# Single-residue edits to a nanobody against a PAS domain-containing protein

The target is a PAS domain-containing protein from Alphaproteobacteria.

Target sequence: MSLKRSFRAELELSQSVIDSLPEAVAVFSPAGRLVVSNNAYAALWGSDPSTMLGEMFLSEASRDWQDQCTPSPVWDDLRDFATRRHDRAEWTVDLTLLDGRGLRCRVTPLAGGATLCAFSVQGAALPADDAAQAVRAH

Starting nanobody, the first reference (numbered sequentially, not by an antibody scheme): QVQLVESGGGLVQAGGSLRLSCVVSGSVFDVILMGWYRQAPGKQRELVAAIIGKGLTTYVDSVKGRFTISKDNAKKTVYLQMNSLKPEDTADYFCNLLQLDDGLGPVWGQGTQVTVSS

Structure prediction before any mutation:
């Protein structure tokens, strides 16, 4: 039916908007399940949730992110924030990827309890040797 | 139930300005995307501008620097400020809202016509 095709096209259009962002975006349900991600997310973190078996939760995804960044206390705070029901305000944190690039993570609570994470790369990647050295310095 | 009502369209001379408004009524919760789209006669609906989350914005290249999307959460309203209008901006403009839910698609308004005369 014409309506069914139009509805599917509108869903694809919304995904294409999210895919047009230079920021890596991930949206997690109130239960912590990844429900939306974009092409920049896959490019940044090296995995595409749409091709993975099973569901991905923020607890697992954030450990993968954590393993690609220099040490930071933020990761436990993020996991706790994502399941918190009250007193959730937007916040940002600046991180450093193991390859030396700066990364700004913006964590945005949505009104129904979902959490939107947006990652913006702040600088050019260092060569691999320099990235390894940078990790030891931090 | 969520409803979107667009307003602010009309006839304007090339180089002019218009401000579109989209008033959201009903309960919304996990809004992922709020956006403006347009559809010219005989063409597919295309993105104009969108807000993702609370402040990430994106624009189609043809409107960058001329159009600005914004929202006022207290008024439950999304705006599109359109400056330096061109005849090729002539279209029906539609507001759109995508929220996290269990199988409902995007919510659309009824549209508002913008006509830019040369």
């Amino acid at each position: 039916m014409s309506l069914k095709r139009s509805f599917r096209a509108e869903l694809e259009l919304s995904q294409s908007v999210i895919d047009s962002l230079p920021e890596a975006v991930a949206v997690f349900s109130p239960a912590g399940r990844l429900v939306v991600s974009n092409n920049a997310y896959a490019a940044l973190w090296g995995s595409d949730p749409s091709t993975m078996l099973g569901e991905m939760f923020l607890s697992e995804a954030s450990r993968d992110w954590q393993d690609q960044c220099t040490p930071s206390p933020v990761w436990d705070d993020l996991r706790d924030f994502a399941t918190r029901r009250h007193d959730r305000a937007e916040w940002t944190v600046d991180l450093t990827l193991l390859d030396g690039r700066g990364l700004r993570c913006r964590v945005t609570p949505l009104a129904g309890g979902a959490t939107l994470c947006a990652f913006s790369v702040q600088g050019a990647a260092l060569p691999a040797d320099d990235a390894a050295q940078a990790v030891r310095a931090h | 139930q969520v409803q979107l009502v667009e307003s602010g369209g009309g006839l304007v001379q090339a180089g002019g300005s218009l401000r579109l408004s989209c008033v959201v009524s009903g309960s919304v919760f996990d809004v992922i995307l709020m956006g403006w789209y347009r559809q010219a006669p005989g063409k597919q609906r295309e993105l104009v501008a969108a807000i993702i989350g609370k402040g990430l914005t994106t624009y189609v290249d043809s409107v960058k620097g001329r159009f600005t999307i914004s929202k006022d959460n207290a008024k439950k309203t999304v705006y599109l400020q359109m400056n330096s209008l061109k005849p090729e901006d002539t279209a029906d403009y539609f507001c759109n809202l995508l929220q996290l839910d269990d199988g409902l698609g995007p919510v659309w308004g009824q549209g508002t016509q913008v006509t830019v005369s040369s």

All structures and effects on binding described here are computed, not measured.

## Design 1: Asp30 to Asn

Nanobody Asp30, in CDR1, becomes Asn. The aspartate packs against target Leu110, Gly112 and Ala114 and hydrogen-bonds to the backbone of Gly112, Gly113 and Ala114. The edit is predicted to destabilize the complex greatly, and the reference stands. No reliable pose emerges. A carboxylate can accept hydrogen bonds from several backbone NH groups at once, so losing the charge and one acceptor oxygen probably undoes this anchor.

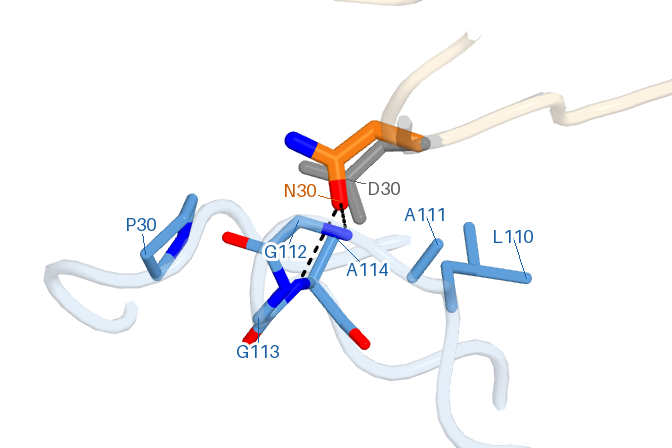
Asp30 to Asn beside target Leu110 through Ala114, with the old side chain gray, the new one orange and target residues blue. Dashes in these pictures mark polar contacts in a single prediction; the description keeps to bonds found in a majority of the models.

## Design 2: Leu98 to Ile

In CDR3, Leu98, which only grazes Ser14 of the target helix, is replaced by Ile. A large destabilization of the complex is predicted, so the leucine stays. The variant cannot be placed on the target with confidence. So faint a contact does not explain the effect; branching closer to the backbone may disturb the base of CDR3.

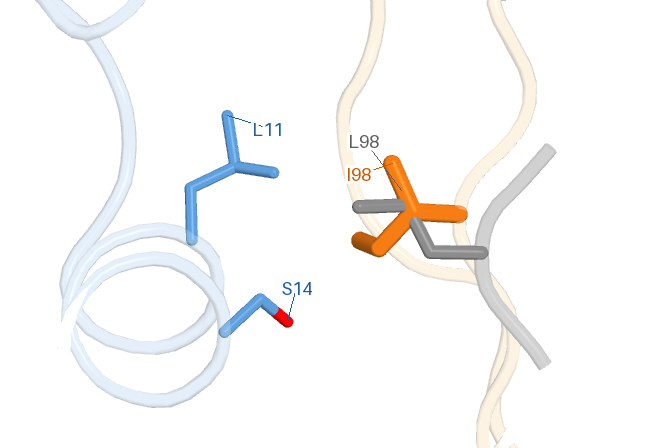
Leu98 to Ile near target Leu11 and Ser14.

## Design 3: Ile52 to Val

Ile52 of CDR2, which rests against target Leu21, is shortened to Val. This edit is predicted to stabilize the complex, and the design becomes the reference. Valine keeps the Leu21 contact with one carbon fewer. The smaller side chain may fit this hydrophobic spot more comfortably, although no new contact accounts for the gain.

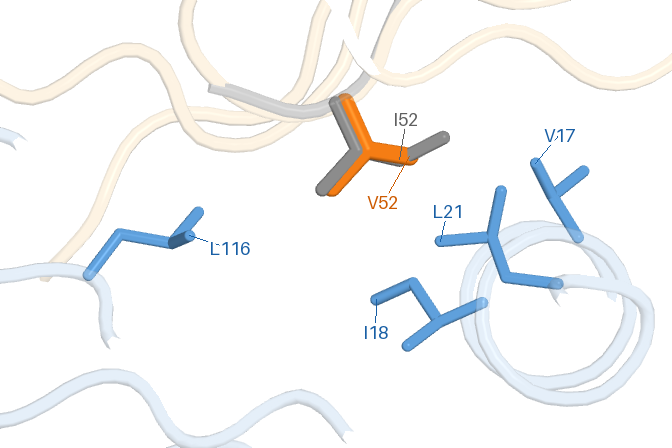
Ile52 to Val with target Val17, Ile18, Leu21 and Leu116.

## Design 4: Leu100 to Phe

Leu100 in CDR3 lies against the target's strand residues Ser29 and Val35, and is changed to Phe. The larger residue is predicted to destabilize the complex severely and is dropped. The ring keeps both contacts and adds target Pro30, while a backbone hydrogen bond between nanobody Phe29 and target Ala111 disappears. The site probably suits the shape of leucine better than that of a broad, rigid ring.

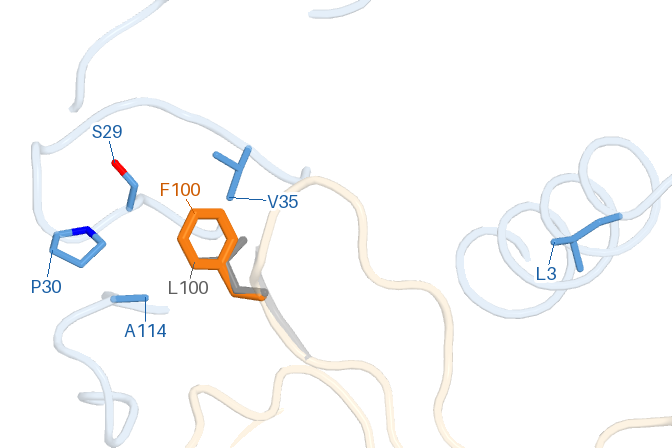
Leu100 to Phe near target Ser29, Pro30 and Val35.

## Design 5: Gly55 to Ser

Gly55 in CDR2, which has no consistent contact with the target, becomes Ser. Stabilization of the complex is predicted, and Ser55 joins Val52 in the reference. The serine merely brushes target Arg106, too little to explain the result. Replacing glycine may instead limit the flexibility of the loop.

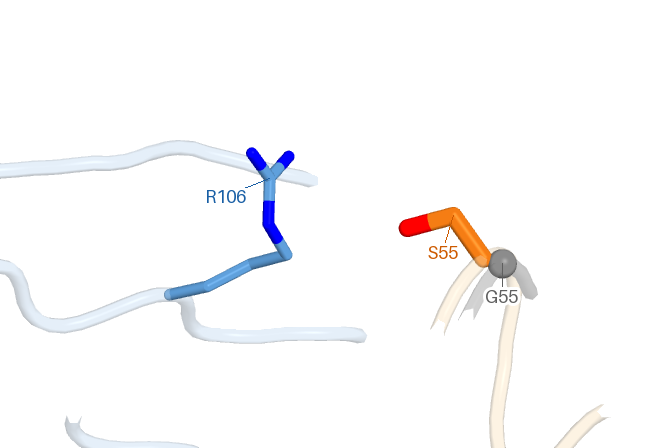
Gly55 to Ser beside target Arg106.

## Design 6: Ser55 to Pro

The same CDR2 position, in light contact with target Arg106, now goes from Ser to Pro. Predicted stability is essentially unchanged, and serine is retained. Proline packs against Arg106. Nanobody Ile32 reaches target Val27, and Asp30 and Tyr37 gain hydrogen bonds to the backbone of target Ala111 and Leu13, respectively. However, Phe29 loses its bond to Ala111, and Leu33 leaves target Ser14 and Ile18. These shifts may cancel, and the serine hydroxyl appears dispensable.

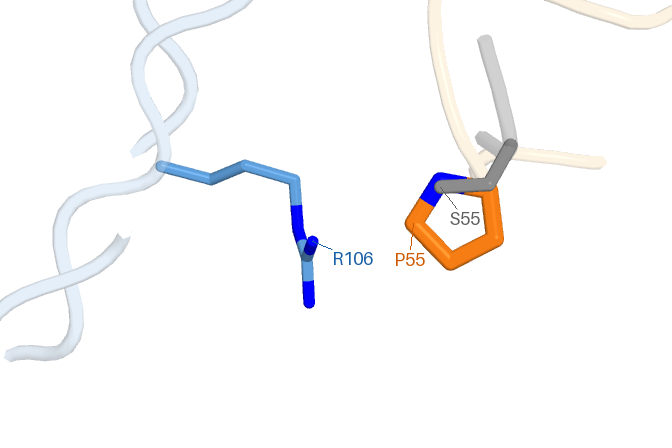
Ser55 to Pro beside target Arg106.

## Design 7: Gly105 to Pro

Gly105 of CDR3, at the very edge of contact with target Phe7, is exchanged for Pro. The edit is predicted neither to stabilize nor to destabilize the complex appreciably, so the reference is kept. Proline does pack against the Phe7 ring, but this added hydrophobic contact seems to be worth little.

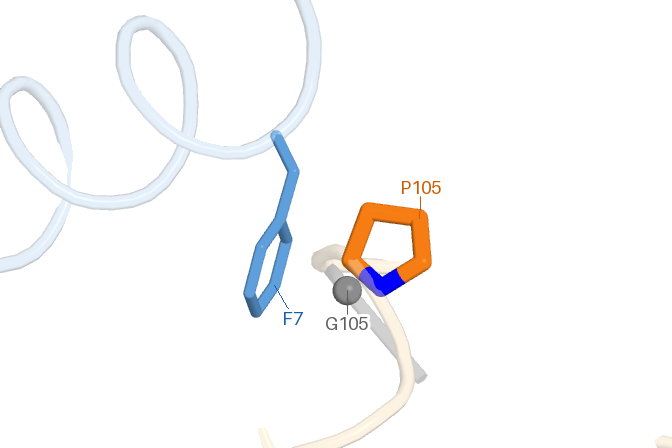
Gly105 to Pro next to target Phe7.

## Design 8: Leu33 to Glu

Leu33 in CDR1, which covers Ser14, Val17 and Ile18 on the target helix, is changed to Glu. This is predicted to destabilize the complex strongly, and it is not carried forward. No dependable binding pose is found. The likely cause is the cost of burying a negative charge against a mostly nonpolar surface.

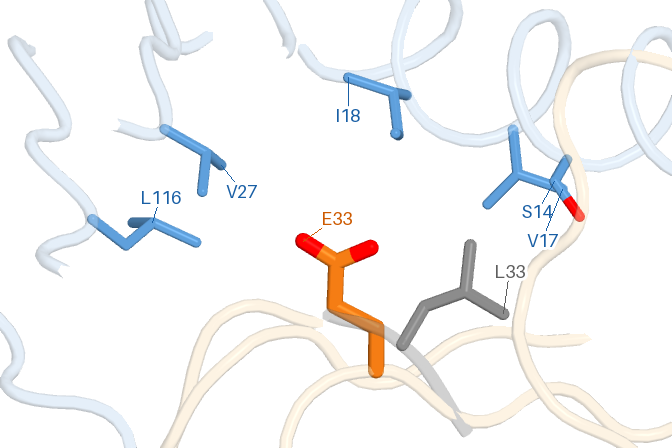
Leu33 to Glu near target Ser14, Val17 and Ile18, with the variant overlaid on the reference pose.

## Design 9: Leu56 to Asn

Asn replaces Leu56, a CDR2 residue that packs against target Leu21, Glu23 and Ala118. The complex is predicted to be destabilized, and the reference holds. Asparagine hydrogen-bonds to Glu23 but gives up the leucine's packing. Nanobody Ile32 and Leu104 gain contacts with target Val27 and Val36, while Leu33 and Thr58 lose theirs with target Ser14 and Ser20. One polar bond probably cannot repay the lost hydrophobic burial.

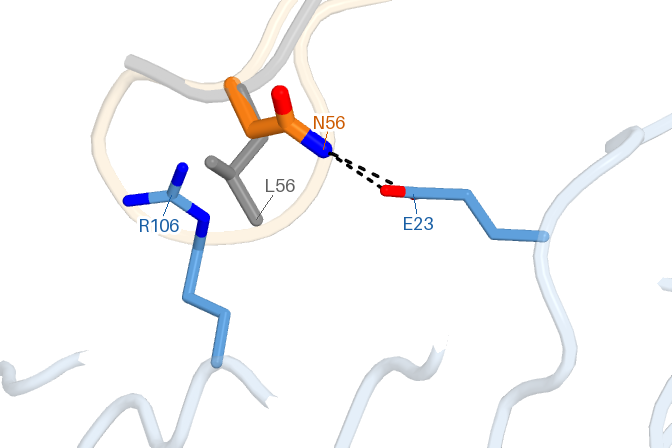
Leu56 to Asn near target Glu23 and Arg106, with the earlier nanobody overlaid on the new pose.

## Design 10: Leu33 to Phe

Leu33, the CDR1 contact to target Ser14, Val17 and Ile18, is next changed to Phe. The complex is predicted to be about as stable as before, and leucine remains. The ring touches Ser14 and Val17, nanobody Val52 picks up Ile18, and framework Tyr37 hydrogen-bonds to the backbone of target Leu13. This part of the helix apparently accommodates a larger nonpolar group without rewarding it.

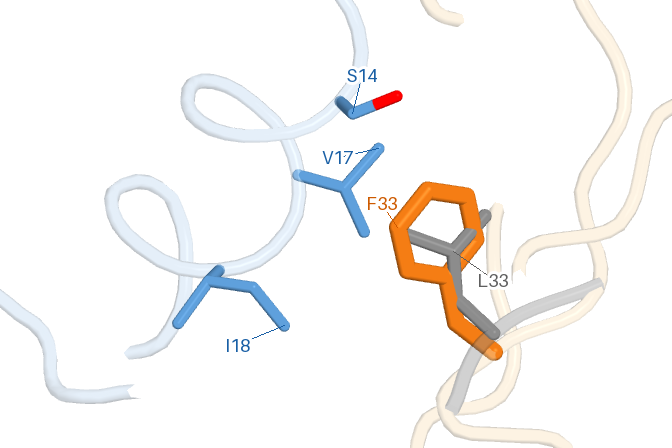
Leu33 to Phe against target Ser14, Val17 and Ile18.

## Design 11: Leu33 to Pro

Pro is substituted for Leu33, again facing target Ser14, Val17 and Ile18. The prediction is a sharp destabilization of the complex, and the edit is discarded. The variant has no well-defined pose. Although nonpolar, proline has less reach than leucine or phenylalanine and lacks a backbone NH, so it may both uncover the helix and distort the end of CDR1.

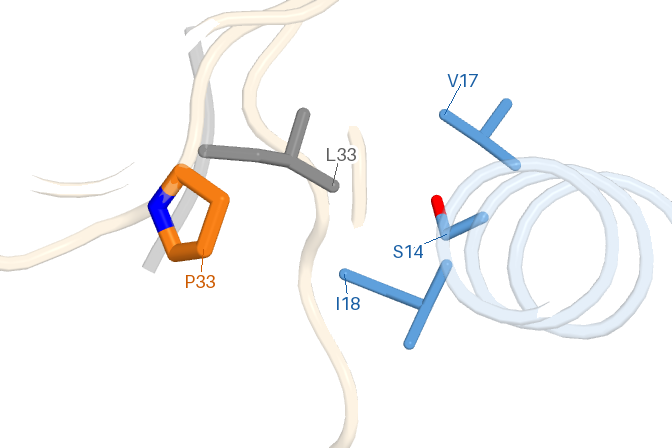
Leu33 to Pro beside target Ser14, Val17 and Ile18.

## Design 12: Leu100 to Met

Leu100, the CDR3 residue on target Ser29 and Val35, becomes Met. Methionine is predicted to destabilize the complex, though less than phenylalanine does, and the reference is unaltered. It keeps both contacts and extends to target Ala114, while nanobody Phe29 loses its backbone bond to target Ala111 and Leu33 loses target Ile18. Both replacements reach further yet fare worse, suggesting that compact fit matters more here than extra contact.

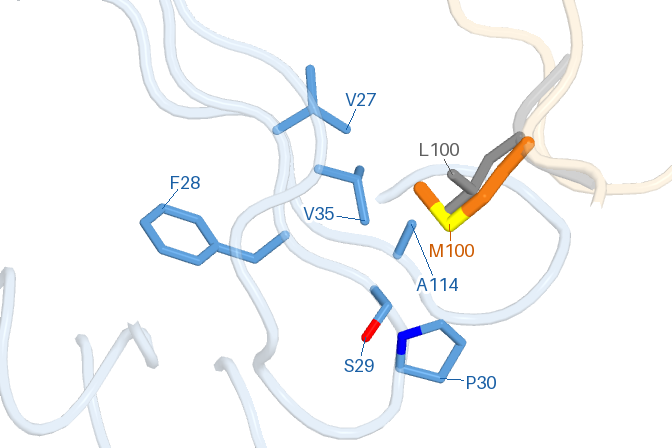
Leu100 to Met near target Ser29, Val35 and Ala114.

## Design 13: Gly105 to Thr

Gly105, which skims target Phe7 from CDR3, is changed to Thr. The edit is predicted to stabilize the complex, making this design the reference. Threonine itself makes no lasting target contact. Elsewhere, nanobody Asp30 replaces Phe29 in bonding to the backbone of target Ala111, Tyr37 bonds to that of target Leu13, and Ile32 meets target Val27. The same shifts accompany Pro55 without net benefit, so they may not be the cause. Threonine may favor a CDR3 shape that glycine and proline do not.

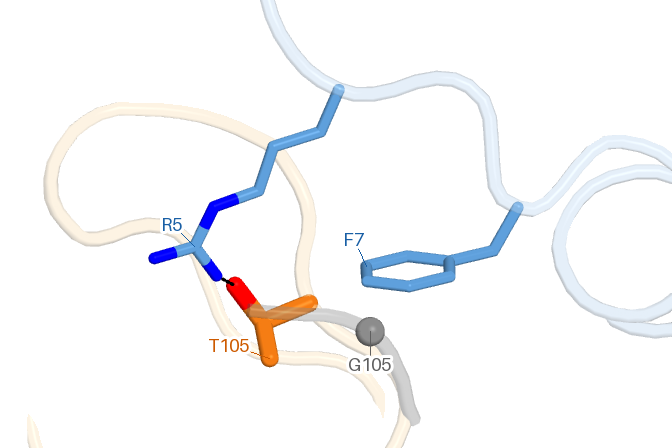
Gly105 to Thr near target Arg5 and Phe7.

## Design 14: Thr57 to Ile

Thr57 in CDR2, which makes only glancing contact with target Leu21, is replaced by Ile. No clear change in stability is predicted, and threonine is kept. Isoleucine is just as marginal to Leu21, so its greater hydrophobicity probably finds no surface to cover.

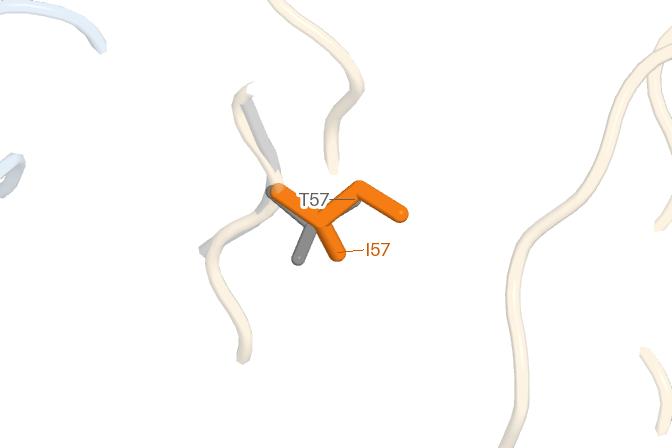
Thr57 to Ile, with no target residue near enough to be drawn.

## Design 15: Gln99 to Arg

Gln99, a CDR3 residue without a persistent target contact, becomes Arg. The edit is predicted to leave the complex about equally stable and is not adopted. Arginine likewise finds no partner on the target, which probably explains the tolerance. The hydrogen bond to target Ala111 passes from nanobody Asp30 back to Phe29.

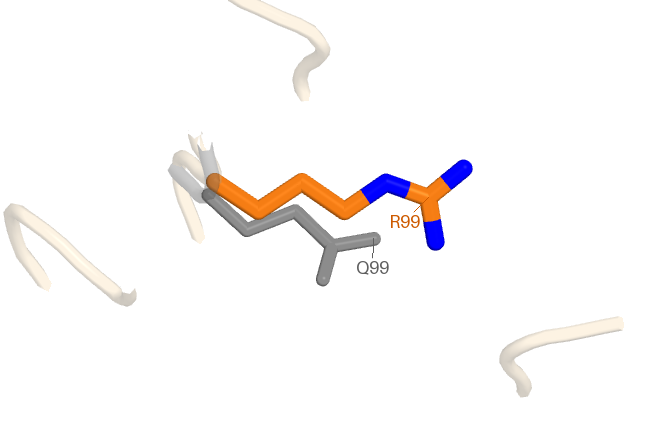
Gln99 to Arg, with no target residue within drawing range.

## The final design and what the target favors

Design 13 is the best overall, combining Ile52 to Val, Gly55 to Ser and Gly105 to Thr. Its interface is modelled with confidence, and its complex is predicted to be far more stable than the starting one.

Final sequence: QVQLVESGGGLVQAGGSLRLSCVVSGSVFDVILMGWYRQAPGKQRELVAAIVGKSLTTYVDSVKGRFTISKDNAKKTVYLQMNSLKPEDTADYFCNLLQLDDGLTPVWGQGTQVTVSS

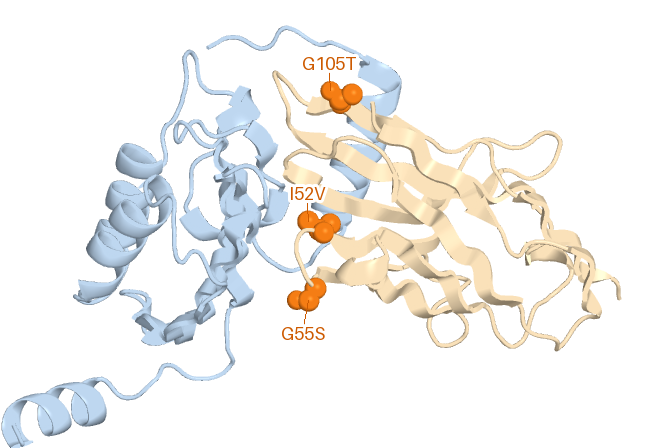
The whole final complex, with the target pale blue, the nanobody pale orange and side chains that differ from the start as orange spheres.

The predictions favor a largely hydrophobic interface with a precise polar anchor. That anchor is nanobody Asp30, bonded to the target backbone from Ala111 to Ala114, where even Asn is a poor substitute. Against the target helix, position 33 favors a sizeable nonpolar residue, Leu or Phe, and position 98 favors Leu over Ile. Around target Leu21, Val is preferred at 52 and Leu at 56. On target Ser29 and Val35, Leu100 outperforms both Phe and Met.

Nanobody Tyr37, Leu47, Thr58, Pro106 and Trp108 also contact the helix, and Ile32 and Leu104 meet the target's strands, but their preferences are untested.

At the margins, the predictions favor Ser or Pro over Gly at 55 and Thr at 105, while 57 and 99 tolerate the edits tried. They argue against neutralizing Asp30, placing Glu or Pro at 33, trading the packing of Leu56 for a hydrogen bond, and extending the side chain at 100. An added contact alone is a poor guide to predicted stability on this target.